# Fitting a minibinder to an Enterococcus helix-turn-helix protein

A protein surface that mixes exposed hydrocarbon with charged side chains poses a chemical problem: a binder must cover the greasy parts without stranding charges away from water. The site here, on a helix-turn-helix conjugative transposon-like domain-containing protein from Enterococcus, was such a surface.

Target: MKNNVMNLPISTIELAISGDKDSIDMIIRQYSMLINTYSTRKVSGTNSYQLDSYMKESIEVELIEAILRFKIRR

Starting minibinder: MTEKDIKRILRKAKKKLKKAYKELKKKYKLSKEQKERIKNASSLGIIQLSDLLQLVKKNEPDYPVKEIEEGASDFIDSFIKLMKKIAKQ

Predicted complex (target, then binder):
């Protein structure tokens, strides 16, 4: 099942911007497939792939920071 | 906020990310994997920003565009920070 942030209520976005952890998690989950894809690395010298958990955590941290910086309420 | 406003904001965001990438290419000897990951980070930033802008347009169309522009610029700075982190790996 494909998640789309366009289906989230605007109140979830507003709560996420204000720092609500559950709302931030809901938004991050909408992008989990992209985050995992962008964090996957081919194992050198093989045809296998593995998740680079450091890269995944790095993406998630900056995505969270970006949400907090968006500030549609002043 | 109009679709014209969204296009303008996204164009500025893309320019800012492209400029940051050019600067990183000058400062670091980026591997093929680092270049790909930096492009992916840029793409993710634009995708998420586009989604957020469309939600604001849909639900709060009278929200001041000037404030959204400032928020979008700040939003993009986090993805530039991610690009820098990748460049330093």
């Amino acid at each position: 099942m494909k998640n789309n942030v366009m289906n989230l209520p605007i109140s979830t976005i507003e709560l996420a911007i204000s720092g609500d952890k559950d709302s931030i998690d809901m938004i991050i989950r909408q992008y989990s497939m992209l985050i995992n894809t962008y964090s996957t690395r081919k194992v050198s010298g093989t045809n296998s792939y593995q998740l680079d958990s450091y890269m995944k955590e790095s993406i998630e941290v900056e995505l969270i920071e970006a949400i907090l910086r968006f500030k549609i309420r002043r | 906020m109009t679709e014209k406003d969204i296009k303008r904001i996204l164009r500025k965001a893309k320019k800012k990310l492209k400029k940051a990438y050019k600067e990183l290419k000058k400062k670091y000897k980026l591997s093929k994997e680092q270049k790909e990951r930096i492009k992916n980070a840029s793409s993710l930033g634009i995708i998420q920003l586009s989604d957020l802008l469309q939600l604001v347009k849909k639900n709060e169309p009278d929200y001041p565009v000037k404030e959204i522009e400032e928020g979008a610029s700040d939003f993009i700075d986090s993805f530039i920070k991610l690009m820098k982190k990748i460049a330093k790996q």

The 89-residue binder met the site mainly through its second and third helices. All structures and binding effects described here were inferred by computation, and none was observed.

## 1. S43V, Q54R and E70F

S43V, Q54R and E70F were predicted to destabilize binding severely, so the starting binder remained the working design. On helix 2, S43 had grazed target Y38 and Q54 had rested against target M6; on helix 3, E70 had paired with target R74. Phenylalanine could not keep that salt bridge, but the variant could not be placed reliably, leaving the cause open.

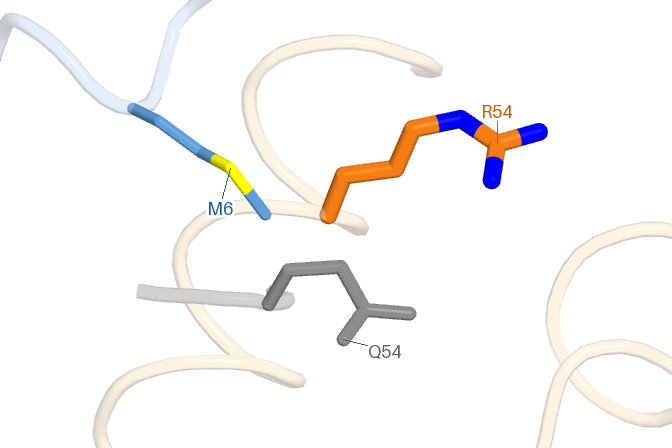
Q54R near target M6, with the old side chain gray, the new one orange and target residues blue. Only one of the repeated predictions is pictured each time, with dashes for its possible hydrogen bonds; the text follows the consensus of the predictions, so the two can differ.

## 2. E33L and N59D

E33L with N59D seemed to enhance predicted affinity, and both were carried forward. On helix 2, L33 gave up a salt bridge to target R41 but still lay against it. D59 kept its contact with target I10 and added a hydrogen bond to that residue's backbone. I10 begins a helix, where free amide groups suit a carboxylate, although neither edit was tested alone.

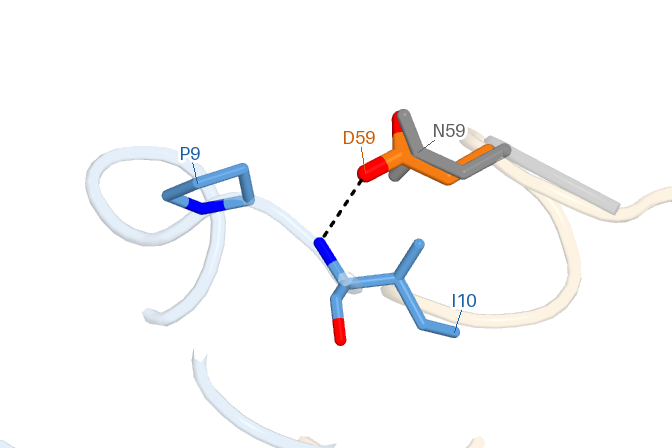
N59D beside target P9 and I10.

## 3. L33W, Q48W, Y63V and K85H

The binder with L33W, Q48W, Y63V and K85H fell far behind the working design in predicted binding and was dropped. W33 still met target R41, and W48 spread from target Y31 and L63 to L34, I35 and I59. However, V63 lost the tyrosine's hold on target I72 and R73, and H85 lost the salt bridge to target E62. Those losses may have outweighed the added coverage.

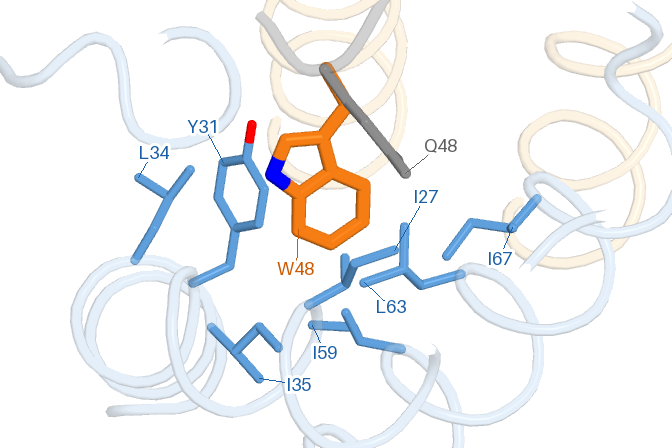
Q48W among target Y31, L34, I35, I59 and L63.

## 4. D74G

Carrying D74G, the binder roughly matched the working design in modelled binding, and the edit was not kept. Removing this helix 3 side chain left little contact with target R69, which also lost its hydrogen bond from binder S78. Apparently neither interaction contributed much.

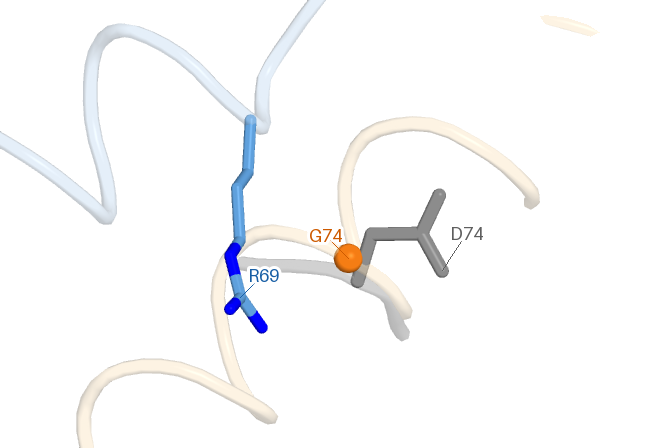
D74G beside target R69.

## 5. E36D and L44W

E36D with L44W was a large predicted regression and was discarded. Binder E36 had made no lasting contact, whereas L44 had sat against target L34 and Y38. Tryptophan may have been too bulky there, but no dependable model of the complex emerged to support that inference.

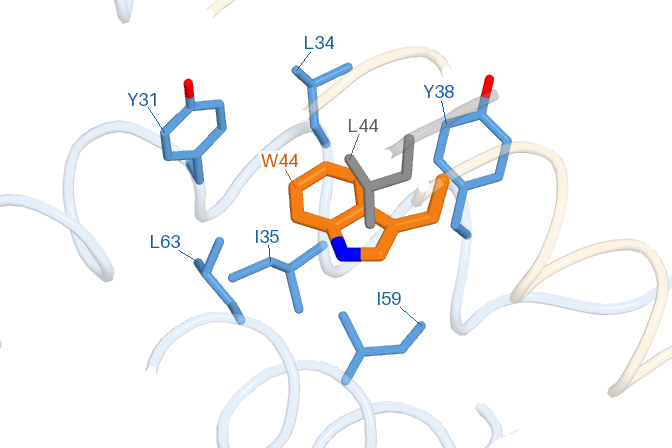
L44W near target L34, I35, Y38, I59 and L63.

## 6. Q48R, L52W, D59F and G71W

Q48R, L52W, D59F and G71W were computed to be strongly destabilizing for binding, and none was kept. They put a charge opposite target Y31 and L63, enlarged the residue facing target I13 and F70, removed the carboxylate at target I10, and replaced a glycine close to target R69 and F70. Any could have interfered, and the binder's placement was too uncertain to tell.

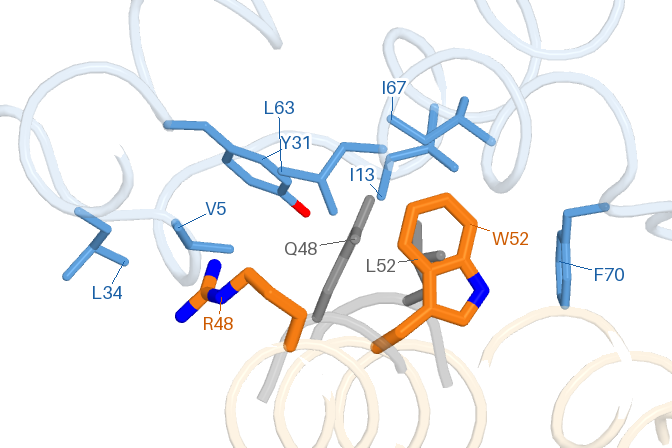
L52W and Q48R near target I13, Y31, L63 and F70.

## 7. N40Y, L52R and L55V

N40Y, L52R and L55V appeared to diminish predicted affinity sharply and were set aside. Binder N40 had touched target Y38, L52 had met target I13 and F70, and L55 had covered target P9, I10 and I13. Again no credible arrangement emerged. Arginine would bring charge into a greasy patch and valine would shorten the reach, both plausible costs.

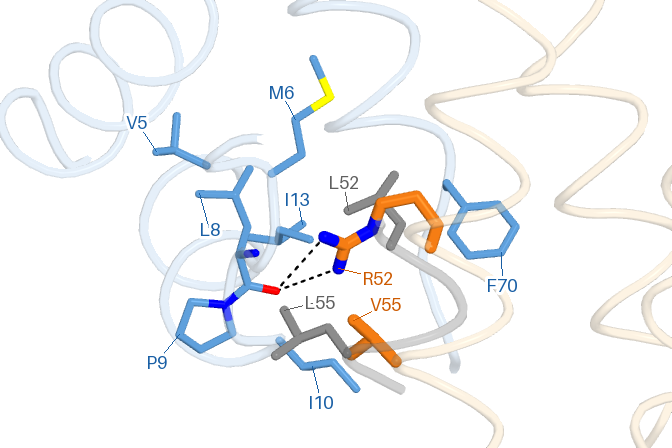
L52R and L55V near target P9, I10, I13 and F70.

## 8. K81E

The binder with K81E was predicted to outbind the working design and replaced it. On helix 3, K81 had touched target E62 and formed a salt bridge with target E65; E81 only brushed target E62 and R69. Binder S78 meanwhile traded its hydrogen bond to target R69 for bonds to target E62. The contacts did not clearly explain why this charge reversal helped.

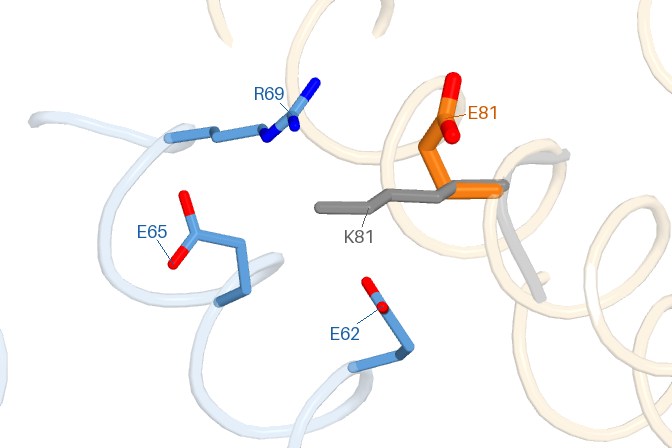
K81E near target E62, E65 and R69.

## 9. L44F, Q48V and Q89N

With L44F, Q48V and Q89N, the binder outperformed the working design in modelled binding, and all were retained. F44 kept target L34 and Y38 and reached I35, I59 and L63 as well. V48 preserved contact with target Y31 and L63 without a polar amide, while terminal N89 settled against target Y54. Better filling of the hydrophobic groove was a likely reason, though no edit was isolated.

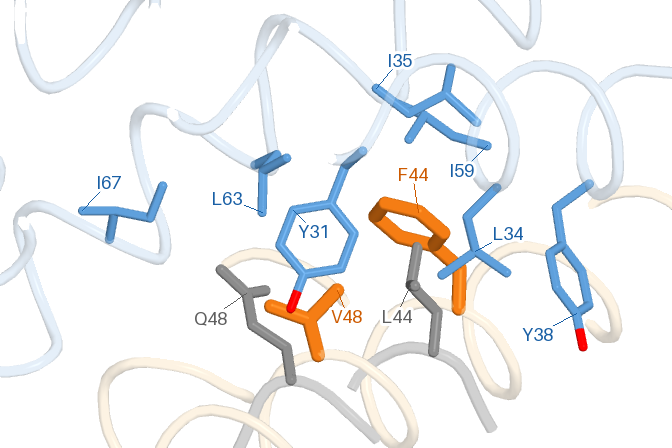
L44F and Q48V among target Y31, L34, I35, Y38, I59 and L63.

## 10. G71A

G71A brought essentially no predicted change, so the working design stood. The new methyl group on helix 3 met target F70, which glycine had only skirted, while binder L53 lost contact with that same ring. The exchange may simply have balanced out.

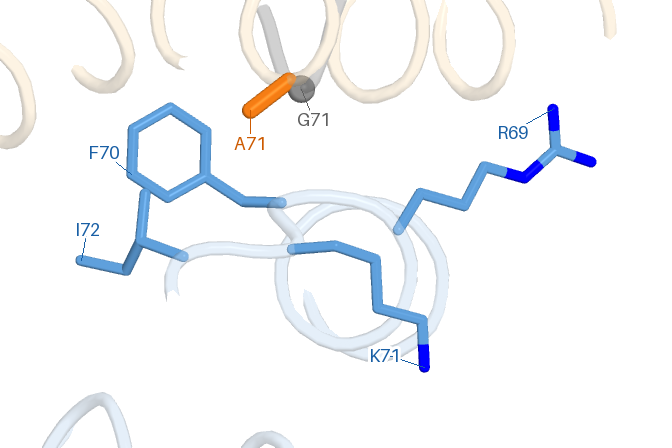
G71A beside target F70 and K71.

## 11. E60M, G71A, D74G and S78A

E60M, G71A, D74G and S78A were predicted to stabilize binding and entered the working design. In the binder's loop, M60 kept target I10, reached target R74 and removed a like-charge approach to target E14. A71 met target F70 and K71, and G74 withdrew from target R69. A78 shed serine's hydrogen bonds but stayed against target E65 and A66. Since G71A and D74G had each been neutral alone, the gain may have come from M60, A78 or the combination.

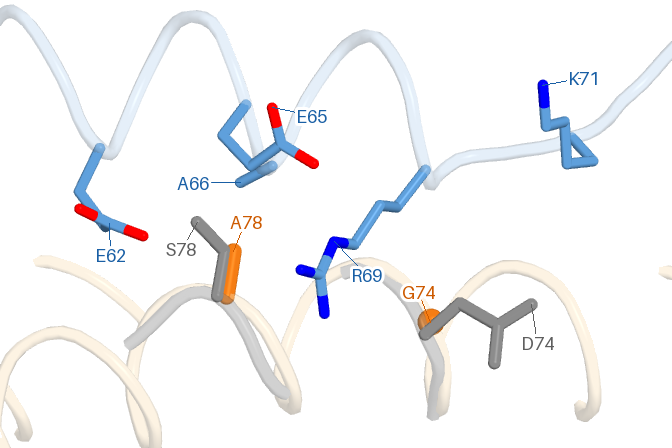
S78A and D74G near target E62, E65, A66 and R69.

## 12. E67D, F79H and K85Y

E67D, F79H and K85Y seemed to lower computed affinity and were rejected. Binder position 67 remained marginal to target K71. The smaller, more polar H79 largely lost phenylalanine's contact with target A66, while Y85 exchanged the salt bridge to target E62 for contact with target Y54. Either change could have loosened helix 3.

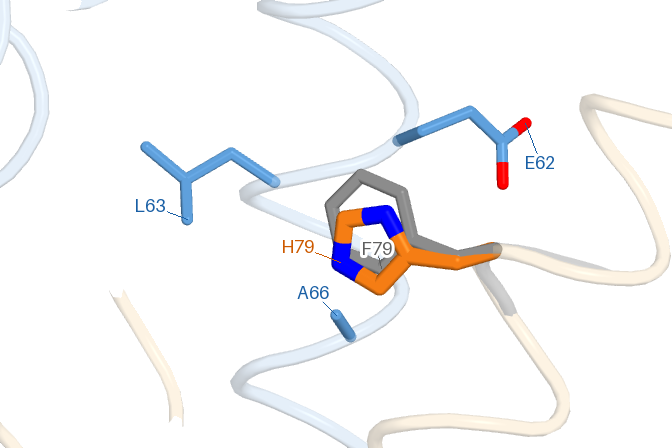
F79H near target E62, L63 and A66.

## 13. R37I

The binder with R37I underperformed the working design in the prediction, so arginine stayed. Isoleucine on helix 2 still met target Y54 and M55 but could not pair with target D52. Binder E36 gained a salt bridge to target R41, evidently without making up the loss. This single edit suggested that arginine's charge mattered alongside its hydrocarbon stem.

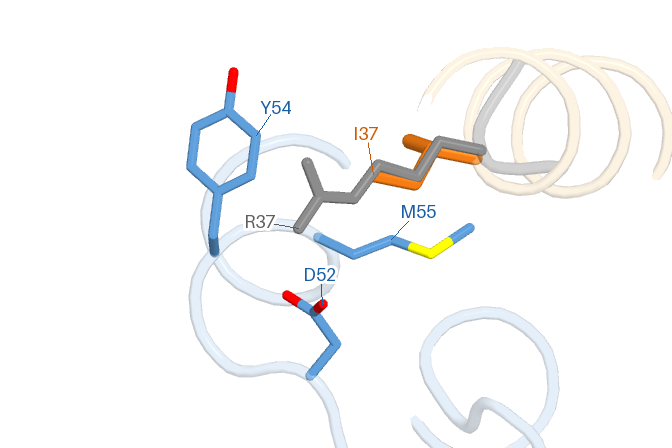
R37I beside target D52, Y54 and M55.

## 14. R37G, F44L, A78V and L82I

Carrying R37G, F44L, A78V and L82I, the binder was expected to bind far more weakly, and the variant was abandoned. G37 lost target D52, Y54 and M55; L44 retreated from target I35, I59 and L63; and I82 kept target E62 but lost S58 and I59. V78 added target E62 and R69, apparently little compensation for thinning the interface elsewhere.

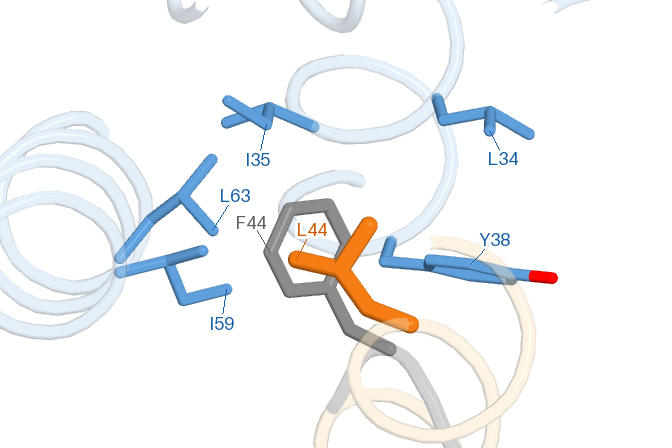
F44L among target L34, I35, Y38, I59 and L63.

## 15. R37L, M60F, E67S and F75W

R37L, M60F, E67S and F75W marked a steep predicted regression and were not adopted. L37 kept only target M55, again forfeiting the salt bridge. F60 exchanged target R74 for E14 and I72, S67 stayed peripheral, and W75 added target I67 to its contacts with L63, A66 and F70. Losing arginine probably contributed, though the larger rings may also have fitted poorly.

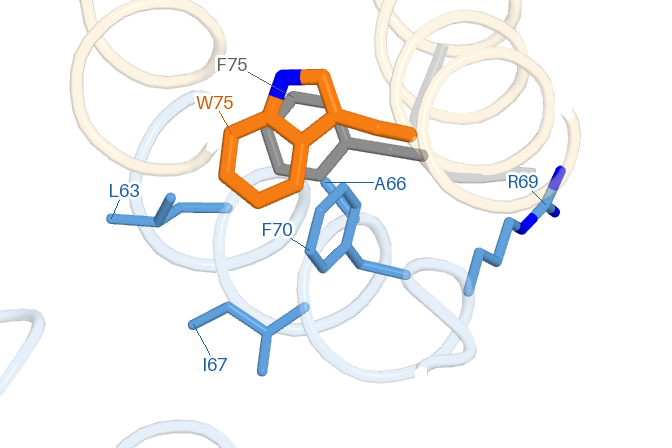
F75W among target L63, A66, I67 and F70.

## 16. A78L and E81Q

A78L with E81Q was predicted to destabilize binding, leaving the working design unchanged. Q81 remained at the fringe of target E62. L78 extended to target E62 and R69, while binder F75 lost target L63. Leucine may have crowded helix 3 against charged neighbours, but losing the negative charge at binder position 81 could also have mattered.

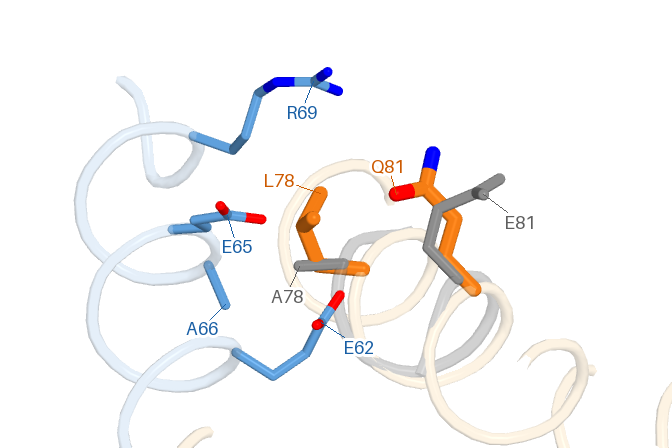
A78L and E81Q near target E62, E65, A66 and R69.

## The final design and what the target wants

Variant 11 was the best overall, with a confidently modelled interface and far better predicted binding than the start. It carried E33L, L44F, Q48V, N59D, E60M, G71A, D74G, S78A, K81E and Q89N.

Final minibinder: MTEKDIKRILRKAKKKLKKAYKELKKKYKLSKLQKERIKNASSFGIIVLSDLLQLVKKDMPDYPVKEIEEAASGFIDAFIELMKKIAKN

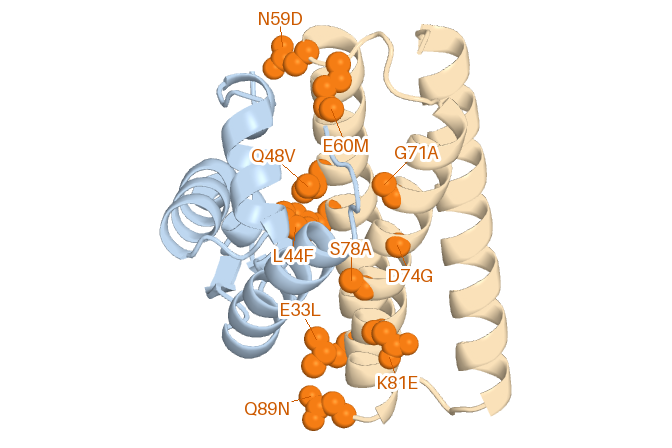
The final complex, with the target pale blue, the binder pale orange and side chains that differ from the start as orange spheres.

The predictions favored a hydrophobic core of moderate bulk: binder F44 in the groove formed by target L34, I35, Y38, I59 and L63, V48 against target Y31, and L52 and L55 across target I13 and its neighbours. On helix 3, they favored F75 and F79 over target A66, a small residue at 78, and L82 reaching target S58 and I59.

Around that core, they favored binder R37 paired with target D52, D59 at the backbone of target I10, uncharged M60 near target E14, Y63 along target I72 and R73, and K85 paired with target E62. Glutamate was preferred to lysine at binder position 81.

They argued against removing R37 and, less directly, against putting arginine or tryptophan in the core or enlarging A78. Most of these preferences came from grouped edits, so the single-edit evidence at binder positions 37 and 81 was the firmest.